Q: An isoleucine in one of the target's loops is surrounded by binder side chains, with its backbone hydrogen-bonded to a binder tyrosine. The target is a plasmid maintenance system killer protein from Thermotogota, possibly a single domain of it, and the binder is a nanobody.

Target sequence: METIFLNKHLEKLYKEAKKNKKYPLPKYLIDKYIEVVDFIKAADTIVAIRSRRSYKFEKLAGYNSRYSIRLNKKYRLEIEIEWIDNKHTIGIFGIDEISKHYE

Starting nanobody: EVQLVESGGGLVQPGGSLTLSCAASGFTGPITVSAWYRQAPGKKRELVAGVIGSSLTFYMDSVKGRFTISRDNAKNSVYLQMNSLRAEDTAVYYCAAFGSSTRISFYWGQGTLVTVSS

How do the two meet?

A: Every structure and binding outcome here is a computed prediction, not an assay result. Numbering runs sequentially along each chain, without an antibody scheme. That isoleucine is target I84, bonded to binder Y37 and flanked by binder L47, I52, F58 and F106. Nearby, target I4, I90 and I92 offer more nonpolar surface among the acidic E2, D44, E80, E82 and D85.

Q: The starting nanobody is the current lead. What does T102L/I104N do in its CDR3?

A: Binder T102 grazes target L6, while I104 rests on target strand residues E80, I81, E82 and I92. By the model, this mutant is far less likely to bind. It has no reliable pose, so new contacts are unknown. A polar amide may suit position 104 poorly, but the two effects are not separated.

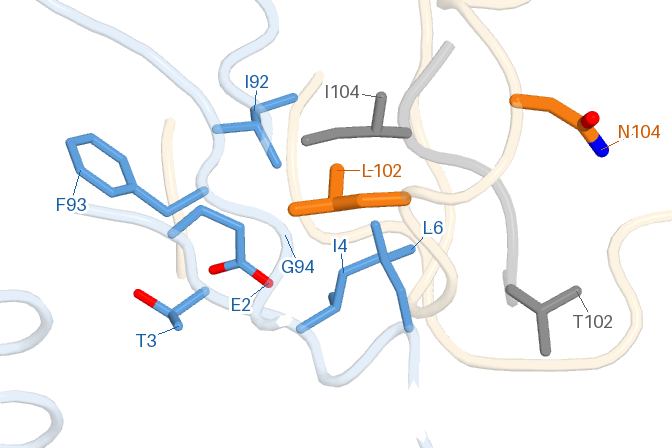
T102L/I104N is overlaid on the lead's pose near target I4, L6 and I92, with old side chains gray, new ones orange and target residues blue. The close-ups each come from a single predicted structure, whose polar contacts are dashed; the text counts only contacts that most of the models share.

Q: And I104H alone, replacing the same strand-facing isoleucine?

A: Binding is again predicted to be far less likely, and no convincing complex forms. This time position 104 is responsible, perhaps because a flat, polar ring fits badly where a branched hydrocarbon sits.

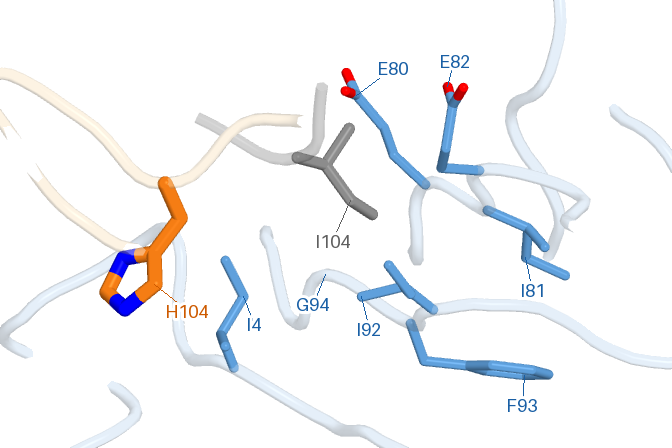
I104H is superimposed on the lead's pose beside target E80, I81, E82 and I92.

Q: What about L56F/I104L?

A: Binder L56, in CDR2, only brushes target D44, and I104 has those same strand contacts. The mutant is more likely to bind, by the model, and becomes the current lead. F56 lies against target D44 and I90. L104 keeps target E80, I81 and I92, gives up E82, and reaches I4, F93 and G94. Both may improve the packing, so neither gets sole credit.

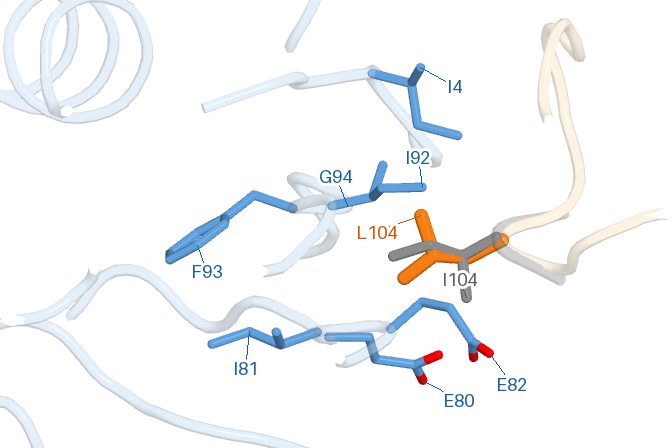
I104L is shown among target I4, E80, I81, I92, F93 and G94.

Q: From there, how does F56E/S101L fare?

A: Binder F56 covers target D44 and I90, and S101 in CDR3 skims target I4. The model rates binding far less likely. E56 puts a negative charge close to target D44, making repulsion a plausible cause. L101 only grazes target I4 and F5, and binder L104 loses target F93.

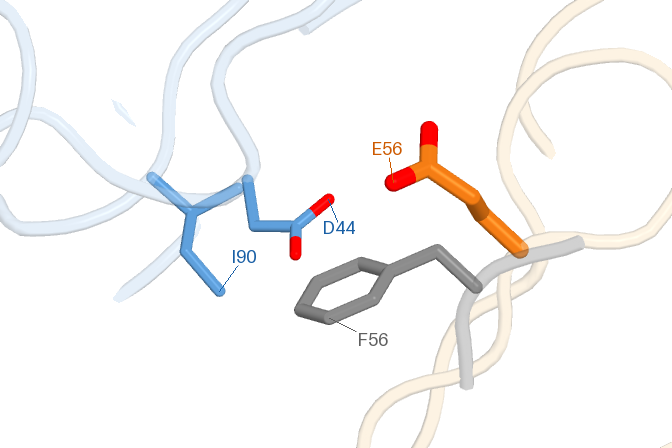
F56E appears beside target D44 and I90.

Q: What happens with T32Y/F106V?

A: Binder T32, in CDR1, hydrogen-bonds to target E2, and F106, in CDR3, now meets target E82, I84 and I92. The pair is far less likely to bind, by the model. No dependable pose emerges. Tyrosine may be too long to preserve the bond, or valine too short to cover the isoleucines.

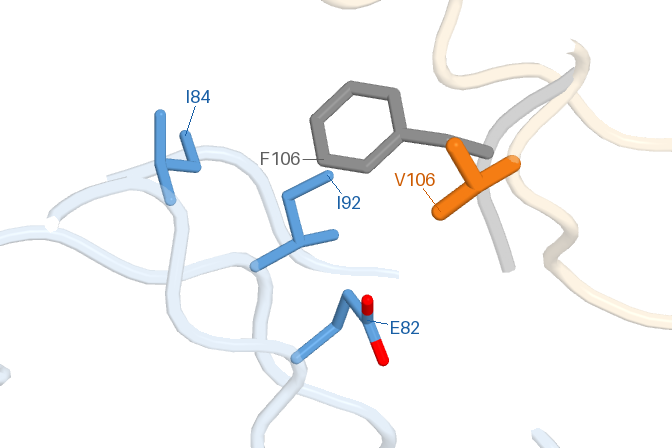
F106V is placed on the lead's pose near target E82, I84 and I92.

Q: And I52L/F98H?

A: Binder I52, in CDR2, touches target I84, while F98, in CDR3, spans target E2, I4 and I92. Predicted binding becomes less likely. L52 keeps target I84 and adds I90, but H98 retains only I92. The smaller, more polar ring is the likelier culprit, though it is not tested alone.

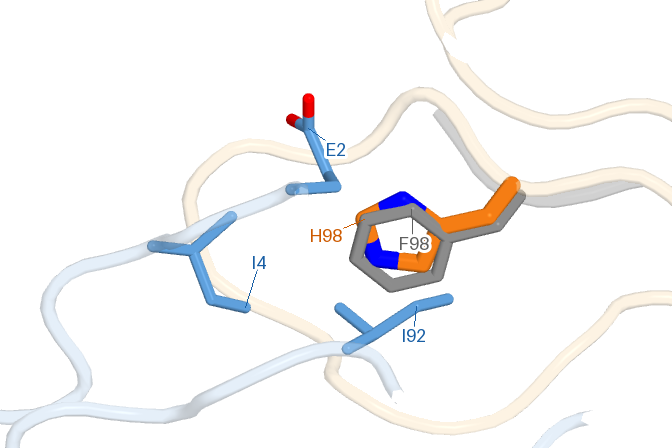
F98H is drawn with target E2, I4 and I92.

Q: The site has several acidic residues. What does F98K/F106K do?

A: Together, these binder phenylalanines contact target E2, I4, E82, I84 and I92. With lysines, the nanobody is far less likely to bind, by the model, and cannot be placed with confidence. Any charge attraction probably fails to repay the cost of burying charges against isoleucines.

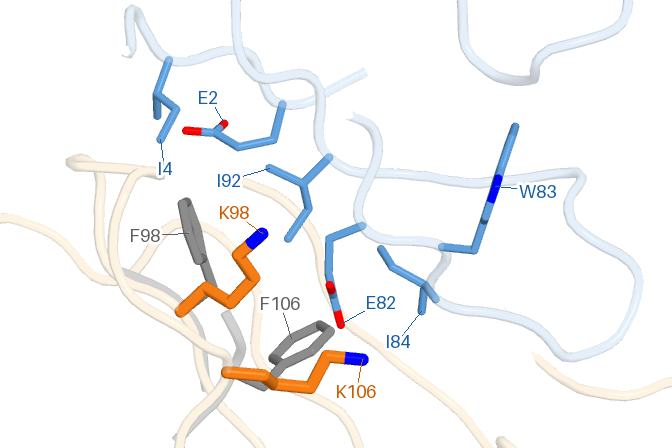
F98K/F106K is overlaid on the lead's pose by target E2, I4, E82, I84 and I92.

Q: What about F56H, changing the ring that lies on target D44 and I90?

A: The model finds it about as likely to bind, and the lead keeps F56. H56 holds target D44 but not I90, and binder L104 loses target F93. Those two lost contacts appear dispensable here.

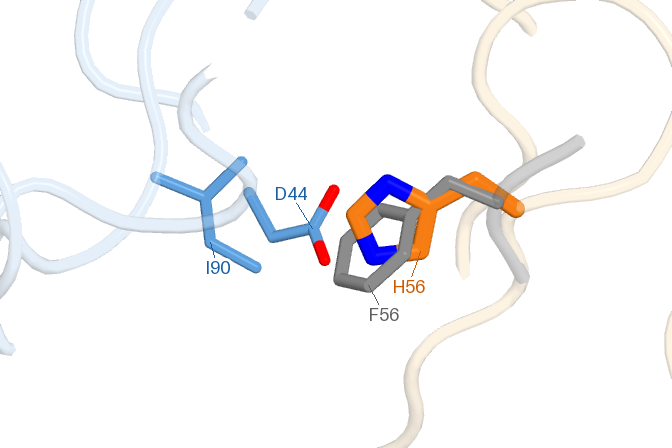
F56H is shown next to target D44 and I90.

Q: How does L104D compare?

A: Binder L104 nestles among target I4, E80, I81, I92, F93 and G94. Aspartate makes binding far less likely in the model, leaving no trustworthy pose. It would bring a charge onto nonpolar surface near target E80 and E82, so both lost hydration and repulsion could contribute.

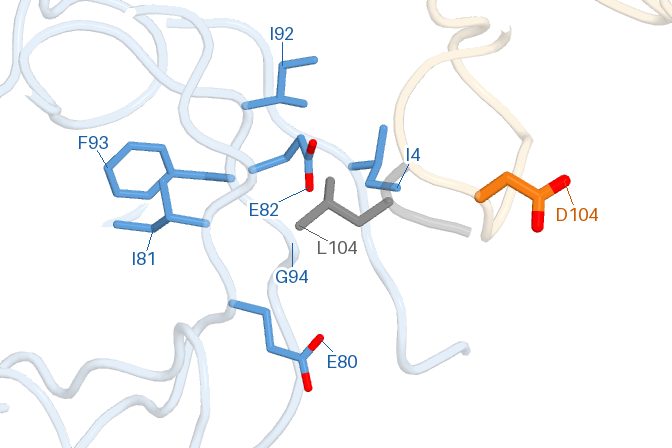
L104D is set on the lead's pose amid target I4, E80, E82 and I92.

Q: And T32I/F56L?

A: Binder T32 supplies the hydrogen bond to target E2, and F56 contacts target D44 and I90. This mutant is less likely to bind, by the model. I32 touches target E2 and I92 without that bond, and L56 keeps only D44. The pose shifts, with binder V33 and F98 losing target E2, and binder F58 losing target I84. The threonine hydroxyl may help position the interface, although F56L could share the blame.

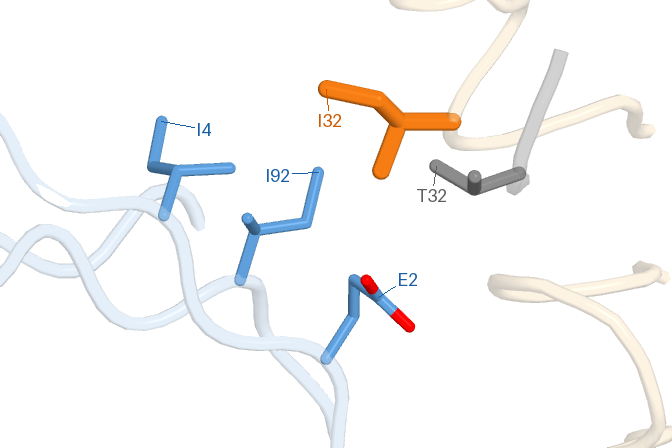
T32I appears with target E2, I4 and I92.

Q: What comes of F58V/F98L?

A: Binder F58, in CDR2, leans on target I84 and I90, and F98 on target E2, I4 and I92. The prediction is that binding is less likely. V58 keeps only target I90, while L98 keeps I4 and I92. Target E2 also loses its bond to binder T32 and its contact with V33, and binder L104 leaves target I4. The ring at 98 may support this whole cluster.

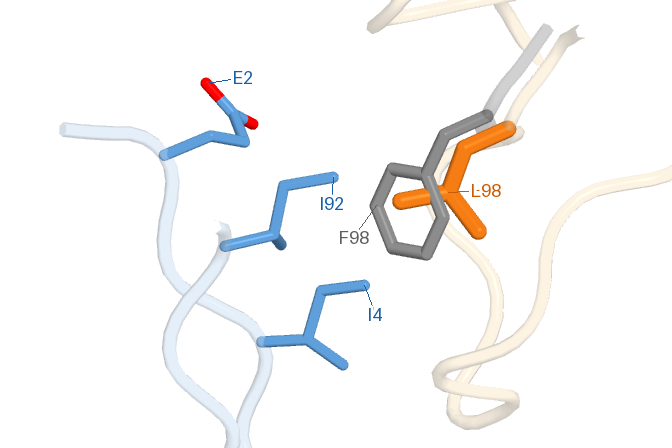
F98L is pictured against target E2, I4 and I92.

Q: What if T32Y/F98H are combined?

A: Both original binder residues touch target E2, and F98 also covers target I4 and I92. By the model, the combination is far less likely to bind. There is no credible pose to inspect, but disturbing two partners of target E2 at once may be costly.

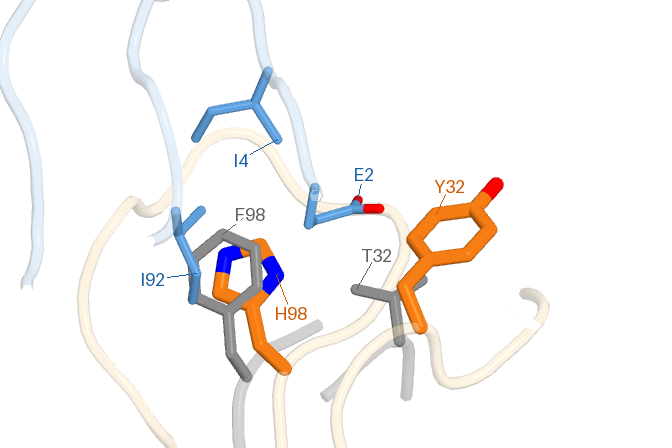
T32Y/F98H is shown near target E2, I4 and I92.

Q: And V33N/F56Q?

A: Binder V33, in CDR1, sits against target E2 and I92, and F56 against target D44 and I90. Binding comes out far less likely in the model, with no settled pose. Since position 56 tolerates polar histidine, suspicion falls more on asparagine beside target I92, without proof.

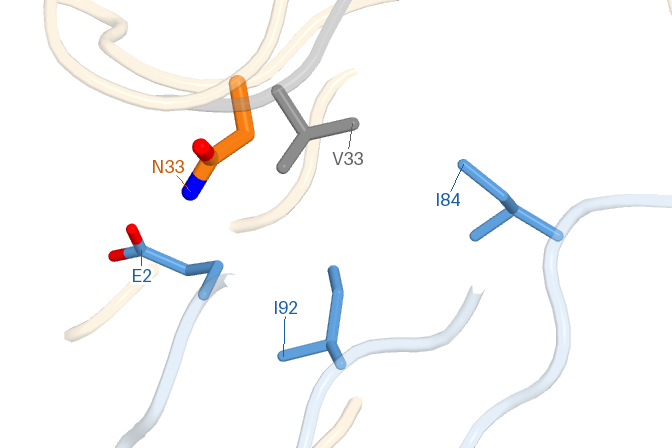
V33N is drawn beside target E2, I84 and I92.

Q: What does F98T/L104F do?

A: Binder F98 and L104 share target I4 and I92 among their contacts. The mutant is far less likely to bind, by the model, and its placement is uncertain. Threonine may leave a gap at 98, while phenylalanine may crowd the strands at 104.

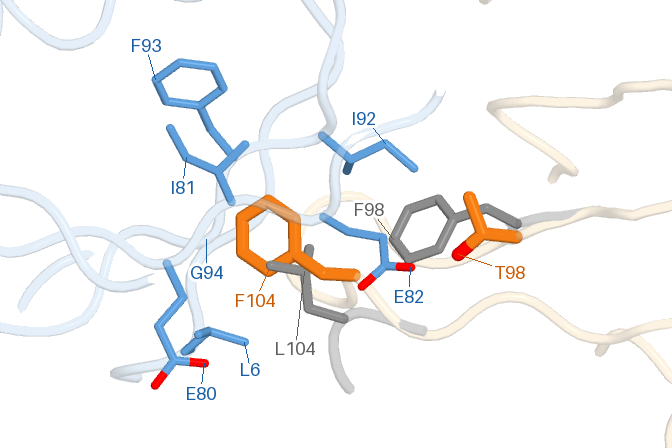
F98T/L104F is superimposed on the lead's pose near target E80, I81, I92 and G94.

Q: How about F106L alone?

A: Binder F106 presses on target E82, I84 and I92. Leucine makes the nanobody more likely to bind, by the model, and joins the current lead. Yet L106 only brushes target I84 and I92, and binder F58 loses target I84. The contacts do not explain the gain.

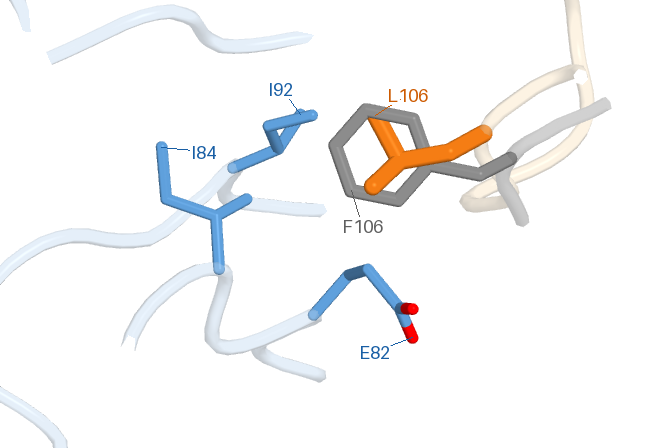
F106L appears alongside target E82, I84 and I92.

Q: On that background, what does T32M/F56M give?

A: Binder T32 still bonds to target E2, and F56 meets target D44 and I90. The model judges the mutant less likely to bind. M56 keeps both partners, while M32 touches target E2 without the bond. The backbone of binder G53 bonds to E2 instead, and binder F98 loses it. Binder L104 trades target L6 and F93 for E82. The new bond may not make up for losing threonine's bond or the ring at 56.

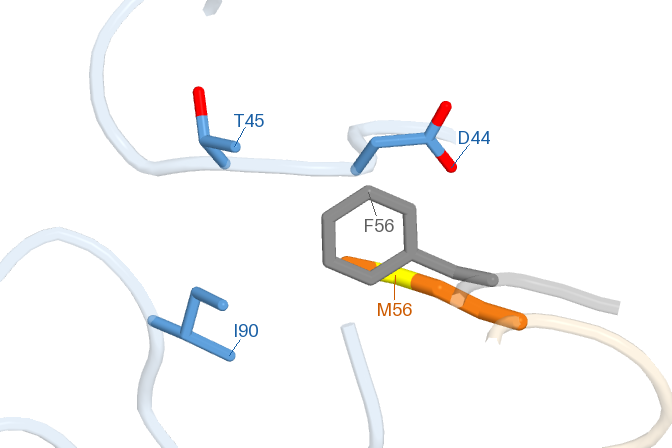
F56M is shown with target D44, T45 and I90.

Q: And F58V/S100A?

A: Binder F58 now rests only on target I90, and S100, in CDR3, has no consistent target partner. This mutant is more likely to bind, by the model, so both replacements enter the current lead. V58 keeps target I90, A100 makes no lasting contact, and binder L104 exchanges target F93 for E82. The contacts offer no clear cause. Valine seems sufficient at 58, which points to F98L in the earlier F58V/F98L setback, although the background differs.

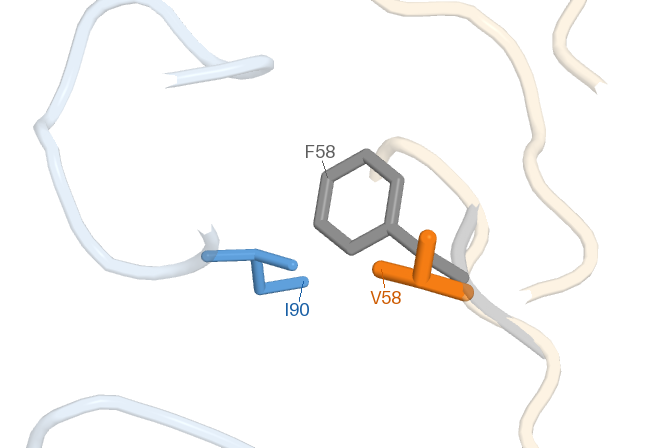
F58V is drawn next to target I90.

Q: What happens with I52Y/F56L?

A: Binder I52 now contacts target I84 and I90, and F56 target D44 and I90. Modelled binding is less likely. Y52 keeps both isoleucines and binder L104 regains target F93, but L56 scarcely reaches target D44. Reduced packing at 56 would fit the earlier T32I/F56L result, though tyrosine's bulk could also matter.

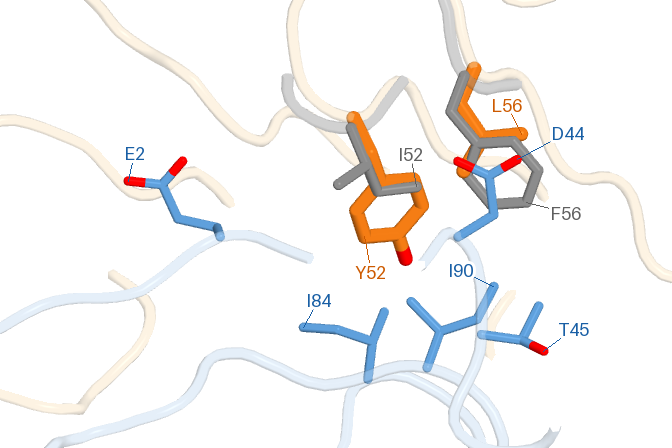
I52Y/F56L is pictured with target D44, I84 and I90.

Q: And T57I/T102L?

A: Binder T57, in CDR2, has no stable target contact, and T102 lightly touches target I4 and L6. The mutant is about equally likely to bind, by the model, and neither replacement is kept. I57 remains unengaged, and L102 just skims target I4, F5 and L6. Both positions are probably too peripheral for added hydrocarbon to help.

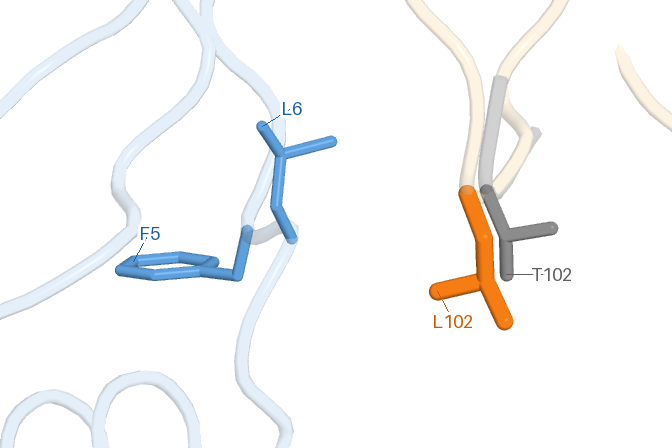
T102L is shown near target F5 and L6.

Q: Which design comes out best overall?

A: The one carrying L56F/F58V/S100A/I104L/F106L. By the model, it is far more likely to bind than the starting nanobody, and its interface is confidently predicted.

Final sequence: EVQLVESGGGLVQPGGSLTLSCAASGFTGPITVSAWYRQAPGKKRELVAGVIGSSFTVYMDSVKGRFTISRDNAKNSVYLQMNSLRAEDTAVYYCAAFGASTRLSLYWGQGTLVTVSS

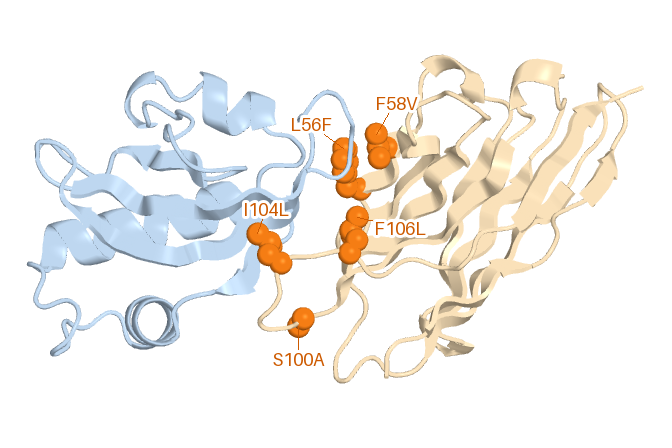
The whole final complex shows the target in pale blue and the binder in pale orange, with side chains that differ from the start as orange spheres.

Q: What does this target want from a binder?

A: The predictions favor well-fitted nonpolar side chains over target I4, I84, I90 and I92. In the binder's CDR3, that means phenylalanine at 98 and leucine at 104 and 106. In CDR2, they favor isoleucine at 52 and a ring at 56, either phenylalanine or histidine, with valine sufficient at 58. In CDR1, they favor valine at 33 and threonine at 32, whose hydroxyl can bond to target E2.

The binder's framework also contributes, though it is never varied: Y37 bonds to the backbone of target I84, L47 lies on target I84 and D85, and the R45 backbone bonds to target N86.

The predictions disfavor polar or charged residues at binder 104 most clearly. From paired replacements, and so less certainly, they also argue against an acid facing target D44, lysines over the target's isoleucines, bulk at binder 32, a polar residue at 33, and giving up F98.